Mutating an antibody Fv against UniProt O58714

The target is the protein with UniProt accession O58714: MRVDLNSDLGESFGRYKLGLDEEVMKYITSANVACGWHAGDPLVMRKTVRLAKENDVQVGAHPGYPDLMGFGRRYMKLTPEEARNYILYQVGALYAFAKAEGLELQHVKPHGALYNAMVKEEDLARAVIEGILDFDKDLILVTLSNSRVADIAEEMGLKVAHEVFADRAYNPDGTLVPRGRPGAVIEDKEEIAERVISMVKDGGIRAINGEWVDLKVDTICVHGDNPKAVEITSYIRKVLEEEGVKIVPMKEFI

The starting Fv, with heavy (HC) and light (LC) chains each numbered sequentially: VH: EVQLLESGGGLVQPGGSLRLSCAASGFTFSDYAMSWVRQAPGKGLEWVSSISGRGGKTYYADSVKGRFTISRDNSKNTLYLQMNSLRAEDTAVYYCAKDLRYYPSGYFDYWGQGTTVTVSS VL: QAVLTQPASLSASPGASASLTCTLRSGINVGTYWIYWYQQKPGSPPQYLLRYKSDSDKQQGSGVPSRFSGSKDASANAGILLISGLQSEDEADYYCMIWHSSAWVFGGGTKLTVL

In silico complex, binder last:
Amino acid sequence: MRVDLNSDLGESFGRYKLGLDEEVMKYITSANVACGWHAGDPLVMRKTVRLAKENDVQVGAHPGYPDLMGFGRRYMKLTPEEARNYILYQVGALYAFAKAEGLELQHVKPHGALYNAMVKEEDLARAVIEGILDFDKDLILVTLSNSRVADIAEEMGLKVAHEVFADRAYNPDGTLVPRGRPGAVIEDKEEIAERVISMVKDGGIRAINGEWVDLKVDTICVHGDNPKAVEITSYIRKVLEEEGVKIVPMKEFI
Amino acid sequence: EVQLLESGGGLVQPGGSLRLSCAASGFTFSDYAMSWVRQAPGKGLEWVSSISGRGGKTYYADSVKGRFTISRDNSKNTLYLQMNSLRAEDTAVYYCAKDLRYYPSGYFDYWGQGTTVTVSS
Amino acid sequence: QAVLTQPASLSASPGASASLTCTLRSGINVGTYWIYWYQQKPGSPPQYLLRYKSDSDKQQGSGVPSRFSGSKDASANAGILLISGLQSEDEADYYCMIWHSSAWVFGGGTKLTVL
């Protein structure tokens, strides 16, 4: 059994520091590096790419809505042409720093509200995928497991990694329960560990209402926002290794 | 070949305690959830308790909650049921059952022969 | 009041078909549940037969003959175990089971007699 571990990094901006990038980088295989629109700036982007290189972590673009004040978590209506070119621009911007460090990009994971909107809006999903294909057809799109977005990407010839979340409750239809709802976020590290093992070994999880949800598991989202999140990430990696799961970058098996 | 061998049954007075064991072989024990299911004489099946492959998640029937504790020792390939504060209605054959999944799913693909518990004054 | 209700007994002739029902109580919709079926012969532990949610979501136990099948009757709010081509060795107790309210719940069982 093989899985990738991914985390959002490079989210500092100017003098503001966000997250514990150096700590979480020790435990992941893929870094989703903010592209300067929802977070990050050119110095942060260069530093984060270099940190990933030093830790043998694969680099991907983490493009989002142009919403620094809202951290890319507020929905923005885009035309398909806007979405396509916003992705192309952001992926290209991160690629410049990857190239400067002698690296190629592995993947693209959309951020925040953009990620969620793609699950609901097929025209948006197609536009984002077109933007990725405009840049490099060999990139891997990271999107919600068993989503319509994953199907569209495959139809359009883009490689896809199915992403799961061990710390988030699922609806029976395979979507995530919105944050802020009772039970939407799982914080107990032992419960998170049980969930991630079930996702990998059983290919699924029980939804918030008790129904079983089938999940394809290529990559698991982990966090490095604060010391507790890094502790949980470290524990997830330890538990997966104890269960005989190989933790390798998604490019090795996608 | 999957094998499940229950032991530890016997005669006990009301209020007493008993620990059941289930020795497992023929599969990677820690990869699968395990369950206890009981059957009173001449009656139907009643689920008692389930435990995930690492033991991190447990479930209990309301009738046993607070009195019974399921556990497992993966280094010994053994499932346990600690039964405290036993009552006459706990009299049954207790089966050890293997789940097809790591997390309790109810897909009990293999069952042991059972061990008999009799609670009588 | 019982979560699952099964007839206590059913009789059928060799070569005929038997339809065993498992009725969910009012307020629980059969359409959203996996219905698990178990066979138990006298003096033996239960044996898994199959589970059924829909024609696209079903699973047969290993080595279970294809003459055993699952279905649902939505108007009766019931799961159904169909046994076709009855053989004398099909004489057994049959239990349905669901996951409900964080618990596995068995029906009371049906004794099938093959005459």

All structures and binding effects here are computed, and none has been measured.

The first mutant is HC R54L + G56Y + Y103H. HC R54 lies against target I197, V239 and E243 and forms salt bridges with E242 and E243. The HC G56 backbone hydrogen-bonds to target E194, while HC Y103 contacts target S198 and R206 and bonds to D202 through its backbone. Predicted affinity decreases sharply, so the starting design stays. No reliable pose emerges, but losing an arginine that pairs with two glutamates is a plausible cause.

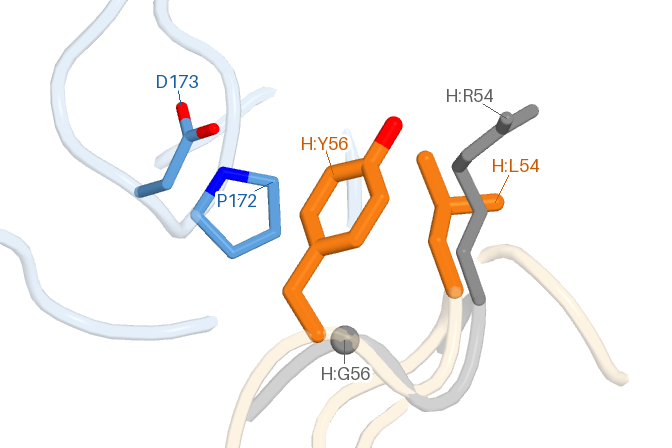
HC R54L + G56Y near target P172 and D173, with the old binder overlaid on the new pose, old side chains gray, new ones orange and target residues blue. These views use one predicted model apiece and draw its polar contacts as dashes; the text goes by what most predictions agree on, which may be fewer bonds.

Next is HC S35H + LC W34E + LC K53Y. Of the old residues, only LC K53 has a steady contact, a salt bridge to target E211. The calculation disfavors this mutant, and it is dropped. The Fv sits differently, with LC E34 pairing with target R2 and LC Y53 grazing target M1. The lysine's charge may help hold the original orientation.

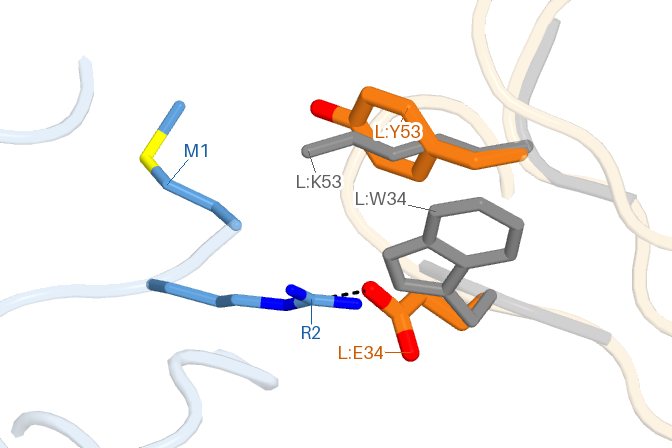
LC W34E + K53Y with target M1 and R2, the old binder overlaid on the new pose.

HC S35H + LC W34E + LC S102Y changes three residues that have no lasting contact with the target. Predicted affinity increases, making this the best design so far. LC E34 only brushes target W212, the other two still make no steady contact, and HC P104 loses a backbone hydrogen bond to target R206. These contacts don't explain the gain. Since two mutations are shared with the previous mutant, LC K53Y becomes the main suspect there, though LC 102 also differs.

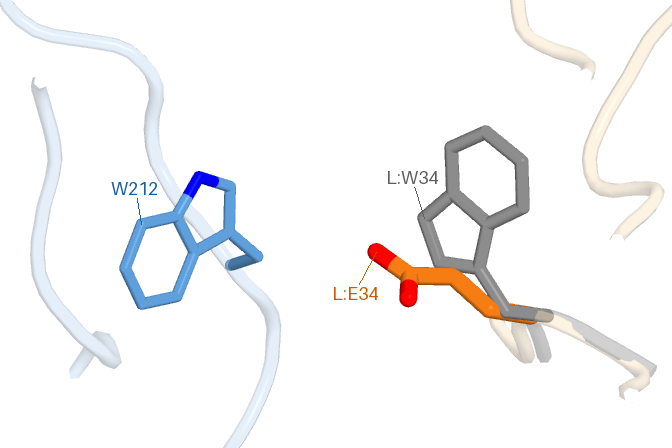
LC W34E beside target W212.

On that background, HC H35S + G55S reverts the histidine, which has no steady contact, and replaces a glycine that grazes target E194. The predicted effect is strongly negative, and neither mutation is kept. The pose is too uncertain to read. The histidine may support the binding loops, or the CDR-H2 turn may need glycine's backbone freedom.

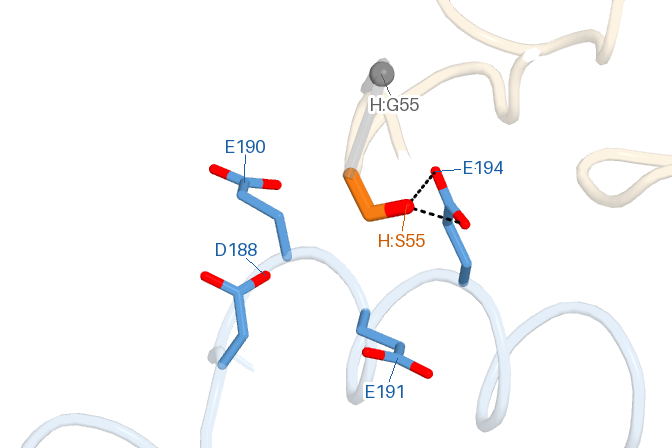
HC G55S near target D188, E190, E191 and E194, with the old binder superimposed on the new pose.

LC H100P + S101D + Y102S alters a stretch of CDR-L3 with no stable hold on the target. It is predicted to be neutral and is not adopted. The new residues make no steady contacts either. Elsewhere, LC E34 gains a salt bridge to target R206 and LC W99 meets target G210, but HC R101 comes near the like charge of R206, possibly offsetting those gains.

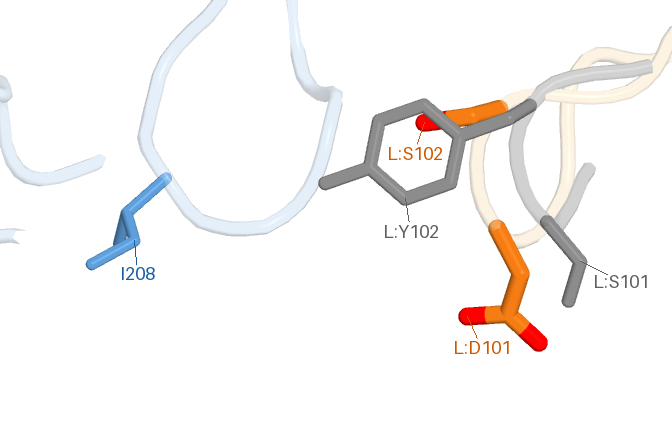
LC S101D + Y102S with target I208.

In HC D31Q + Y103Q + P104V, the outgoing aspartate pairs with target K201 while sitting near the like-charged E243. The tyrosine contacts target S198 and D202, and the proline skims R206. This mutant is expected to reduce affinity greatly and is discarded. HC Q31 barely reaches target K201, and HC V104 still only skims R206. HC Q103 keeps the tyrosine's contacts and adds a hydrogen bond to the target E194 backbone. HC R54 gains one to target Y235 but loses its hold on V239 and E243. New hydrogen bonds apparently cannot make up for two lost salt bridges and reduced packing.

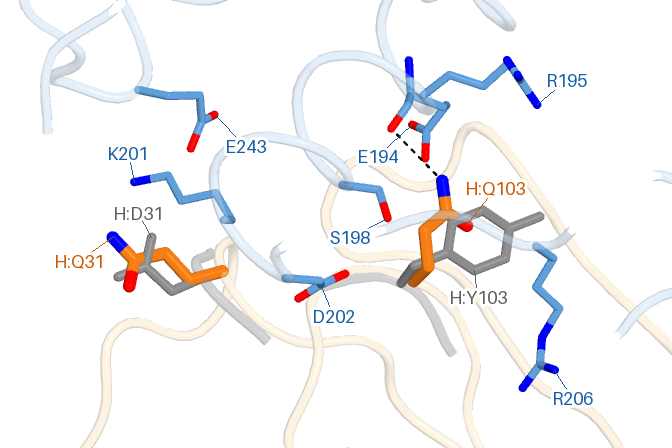
HC Y103Q + D31Q with target E194, R195, S198, K201, D202, R206 and E243.

HC S50A + LC S101D + LC Y102S involves no residue in steady contact with the target. It is slightly favored by the calculation and becomes the best design so far. The replacements add no contacts, so the small gain has no visible cause and can't be assigned to one mutation.

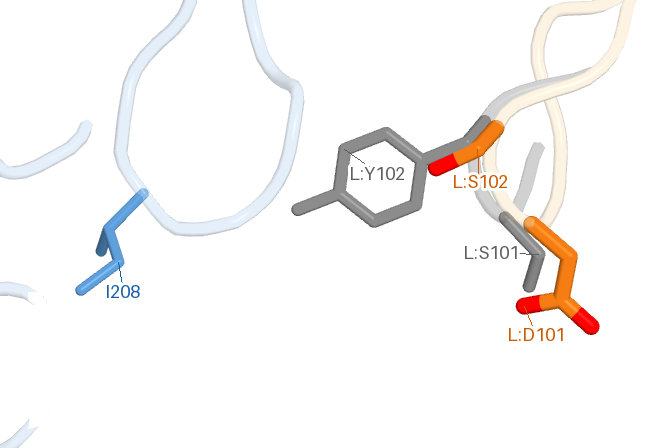
LC Y102S + S101D near target I208.

LC S102N + A103S changes two CDR-L3 residues that don't engage the target. Predicted affinity is about the same, and the pair is left out. Neither new residue makes steady contact. HC R54 gains a salt bridge to target E194 and loses packing against E243, perhaps an even trade.

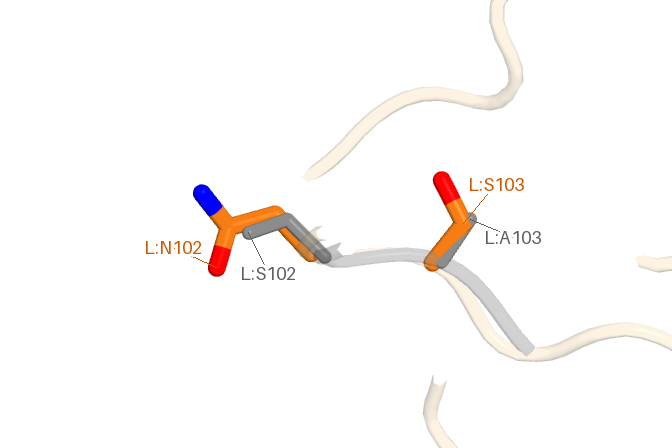
LC S102N + A103S, with no target residue close enough to draw.

HC A33G removes a CDR-H1 methyl group that has no regular target partner. The predicted effect is negligible, and alanine stays. Glycine has no partner either, suggesting that the methyl matters little to the interface.

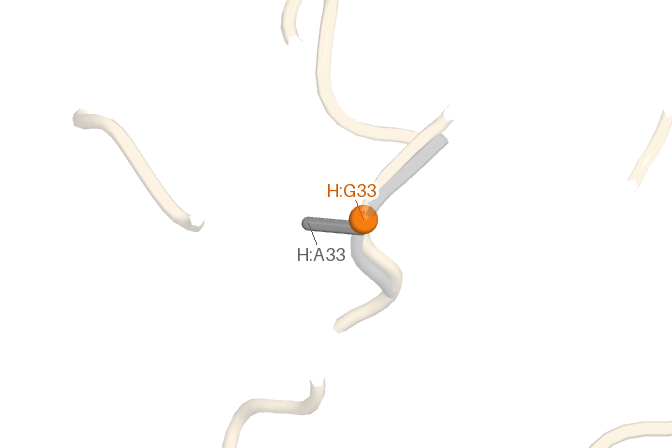
HC A33G, with no target residue within drawing range.

LC A103S is then tried alone, again replacing an alanine without steady contact. It is predicted to be neutral and is not retained. The serine stays off the target, HC R54 makes the same trade as before, and LC T32 settles against target E211. An extra modelled contact need not mean higher predicted affinity.

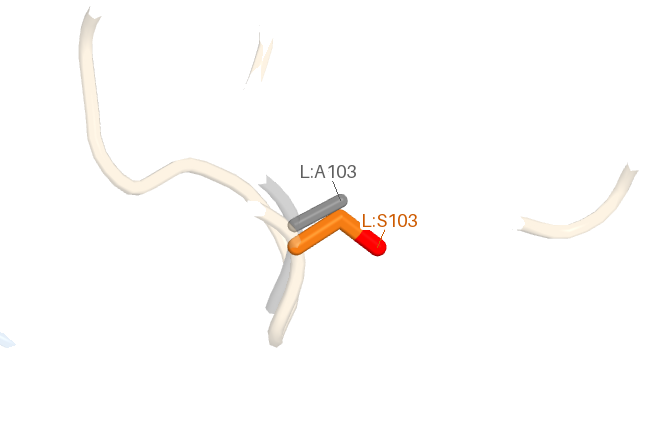
LC A103S, with no target residue near enough to show.

HC A50S + LC S102N restores one serine and replaces another, at positions lacking steady target contacts. Predicted affinity increases slightly, and both mutations carry forward. Neither new side chain engages the target, so any effect is presumably indirect. Opposite changes at HC 50 have now each accompanied a small gain, which argues against a firm preference there.

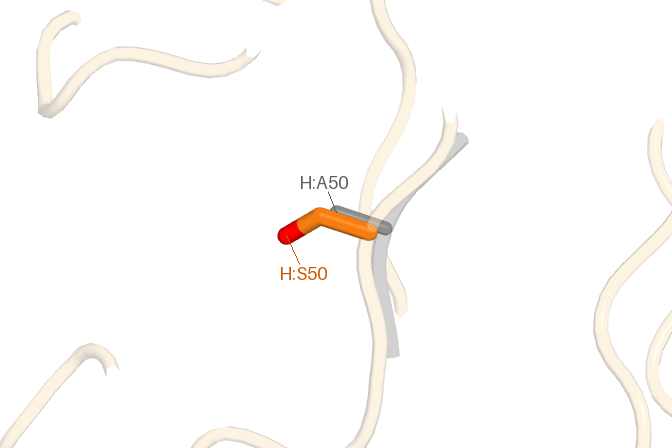
HC A50S, with no target residue close enough to appear.

In HC S50A + HC S52T + LC N102S, the only old residue with a steady contact is HC S52, which hydrogen-bonds to target E194. The mutant is predicted to be deleterious and is set aside. Threonine keeps that bond and HC Y103 gains contact with E194, but LC W99 loses its packing against target R206 and G210. The other two mutations simply restore the previous best design, which is only slightly behind, so threonine's extra methyl may add to the loss by shifting the fit.

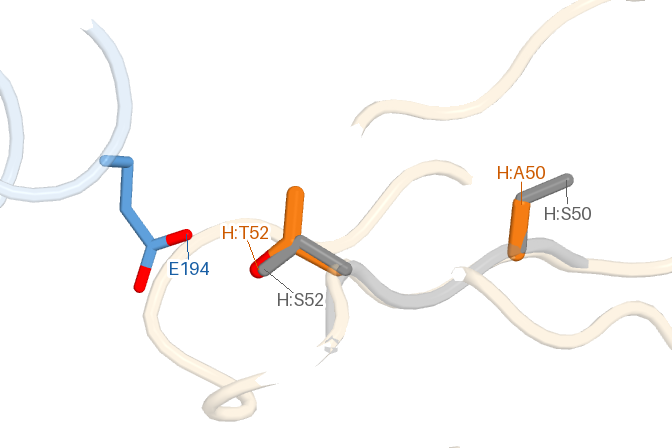
HC S52T + S50A with target E194.

HC F108M + HC Y110V + LC N102S replaces two aromatics at the base of CDR-H3 and the CDR-L3 asparagine, none in lasting contact with the target. The calculation shows no clear preference, so the best design so far stands. The new residues also stay clear, and LC W99 loses contact with target G210, apparently at little cost.

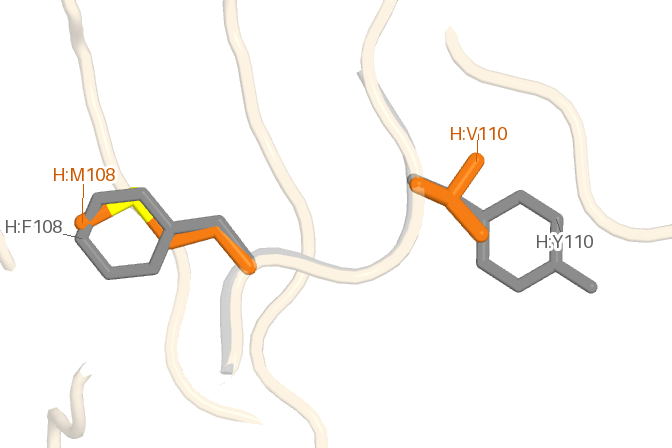
HC F108M + Y110V, with no target residue near enough to draw.

HC R101M + Y102K changes the middle of CDR-H3. The arginine rests against target D202 and W212. The tyrosine lies across target E194, I197, S198 and K201, hydrogen-bonding to E194 and, through its backbone, to D202. The pair is strongly disfavored by the calculation and is rejected. No dependable pose is found. A flexible lysine probably can't replace the ring's broad contact with the helix and may be repelled by target K201, though losing the arginine could also matter.

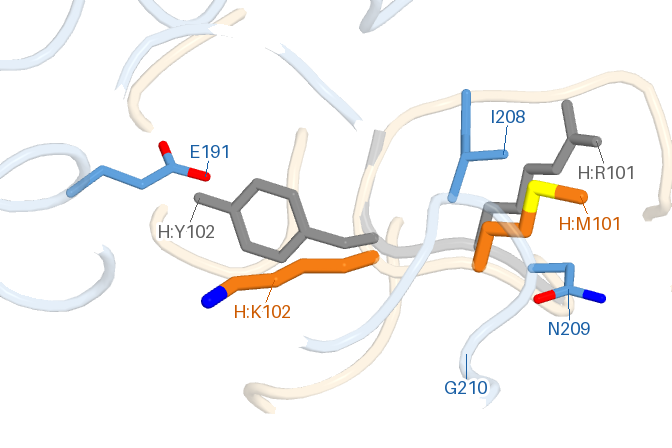
HC Y102K + R101M near target E191, I208, N209 and G210, with the old binder overlaid on the new pose.

The best design overall carries HC S35H + LC W34E + LC S101D + LC S102N: VH: EVQLLESGGGLVQPGGSLRLSCAASGFTFSDYAMHWVRQAPGKGLEWVSSISGRGGKTYYADSVKGRFTISRDNSKNTLYLQMNSLRAEDTAVYYCAKDLRYYPSGYFDYWGQGTTVTVSS VL: QAVLTQPASLSASPGASASLTCTLRSGINVGTYEIYWYQQKPGSPPQYLLRYKSDSDKQQGSGVPSRFSGSKDASANAGILLISGLQSEDEADYYCMIWHDNAWVFGGGTKLTVL

Its predicted affinity is far higher than that of the starting Fv, and its interface is modelled with confidence. None of the mutated residues makes a steady target contact, so they may act by shaping or positioning the loops.

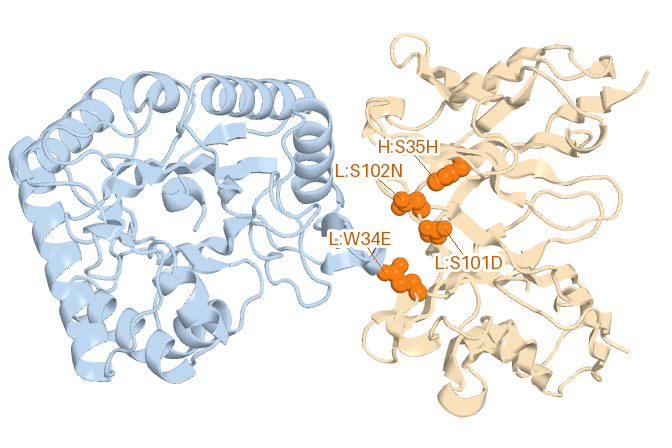
The whole final complex, with the target pale blue, the binder pale orange and side chains that differ from the start as orange spheres.

Against this target, the predictions favor a tyrosine at HC 102 lying along the helix from target E194 to D202, flanked by HC R101 and Y103. They favor complementary charges around it: HC R54 against target E242 and E243, HC D31 against target K201, and LC K53 against target E211. Near target E194, the preferred designs keep the small HC S52, G55 and G56, with HC K57 alongside, while the LC W99 ring covers target R206 and G210.

Mutants that remove those charge pairs, replace the central tyrosines or enlarge the small CDR-H2 residues all lose predicted affinity, although each carries several mutations, so individual blame is uncertain. The calculations favor leaving that core intact, keeping HC H35 and LC E34 together, and varying nearby positions such as LC 101 and 102.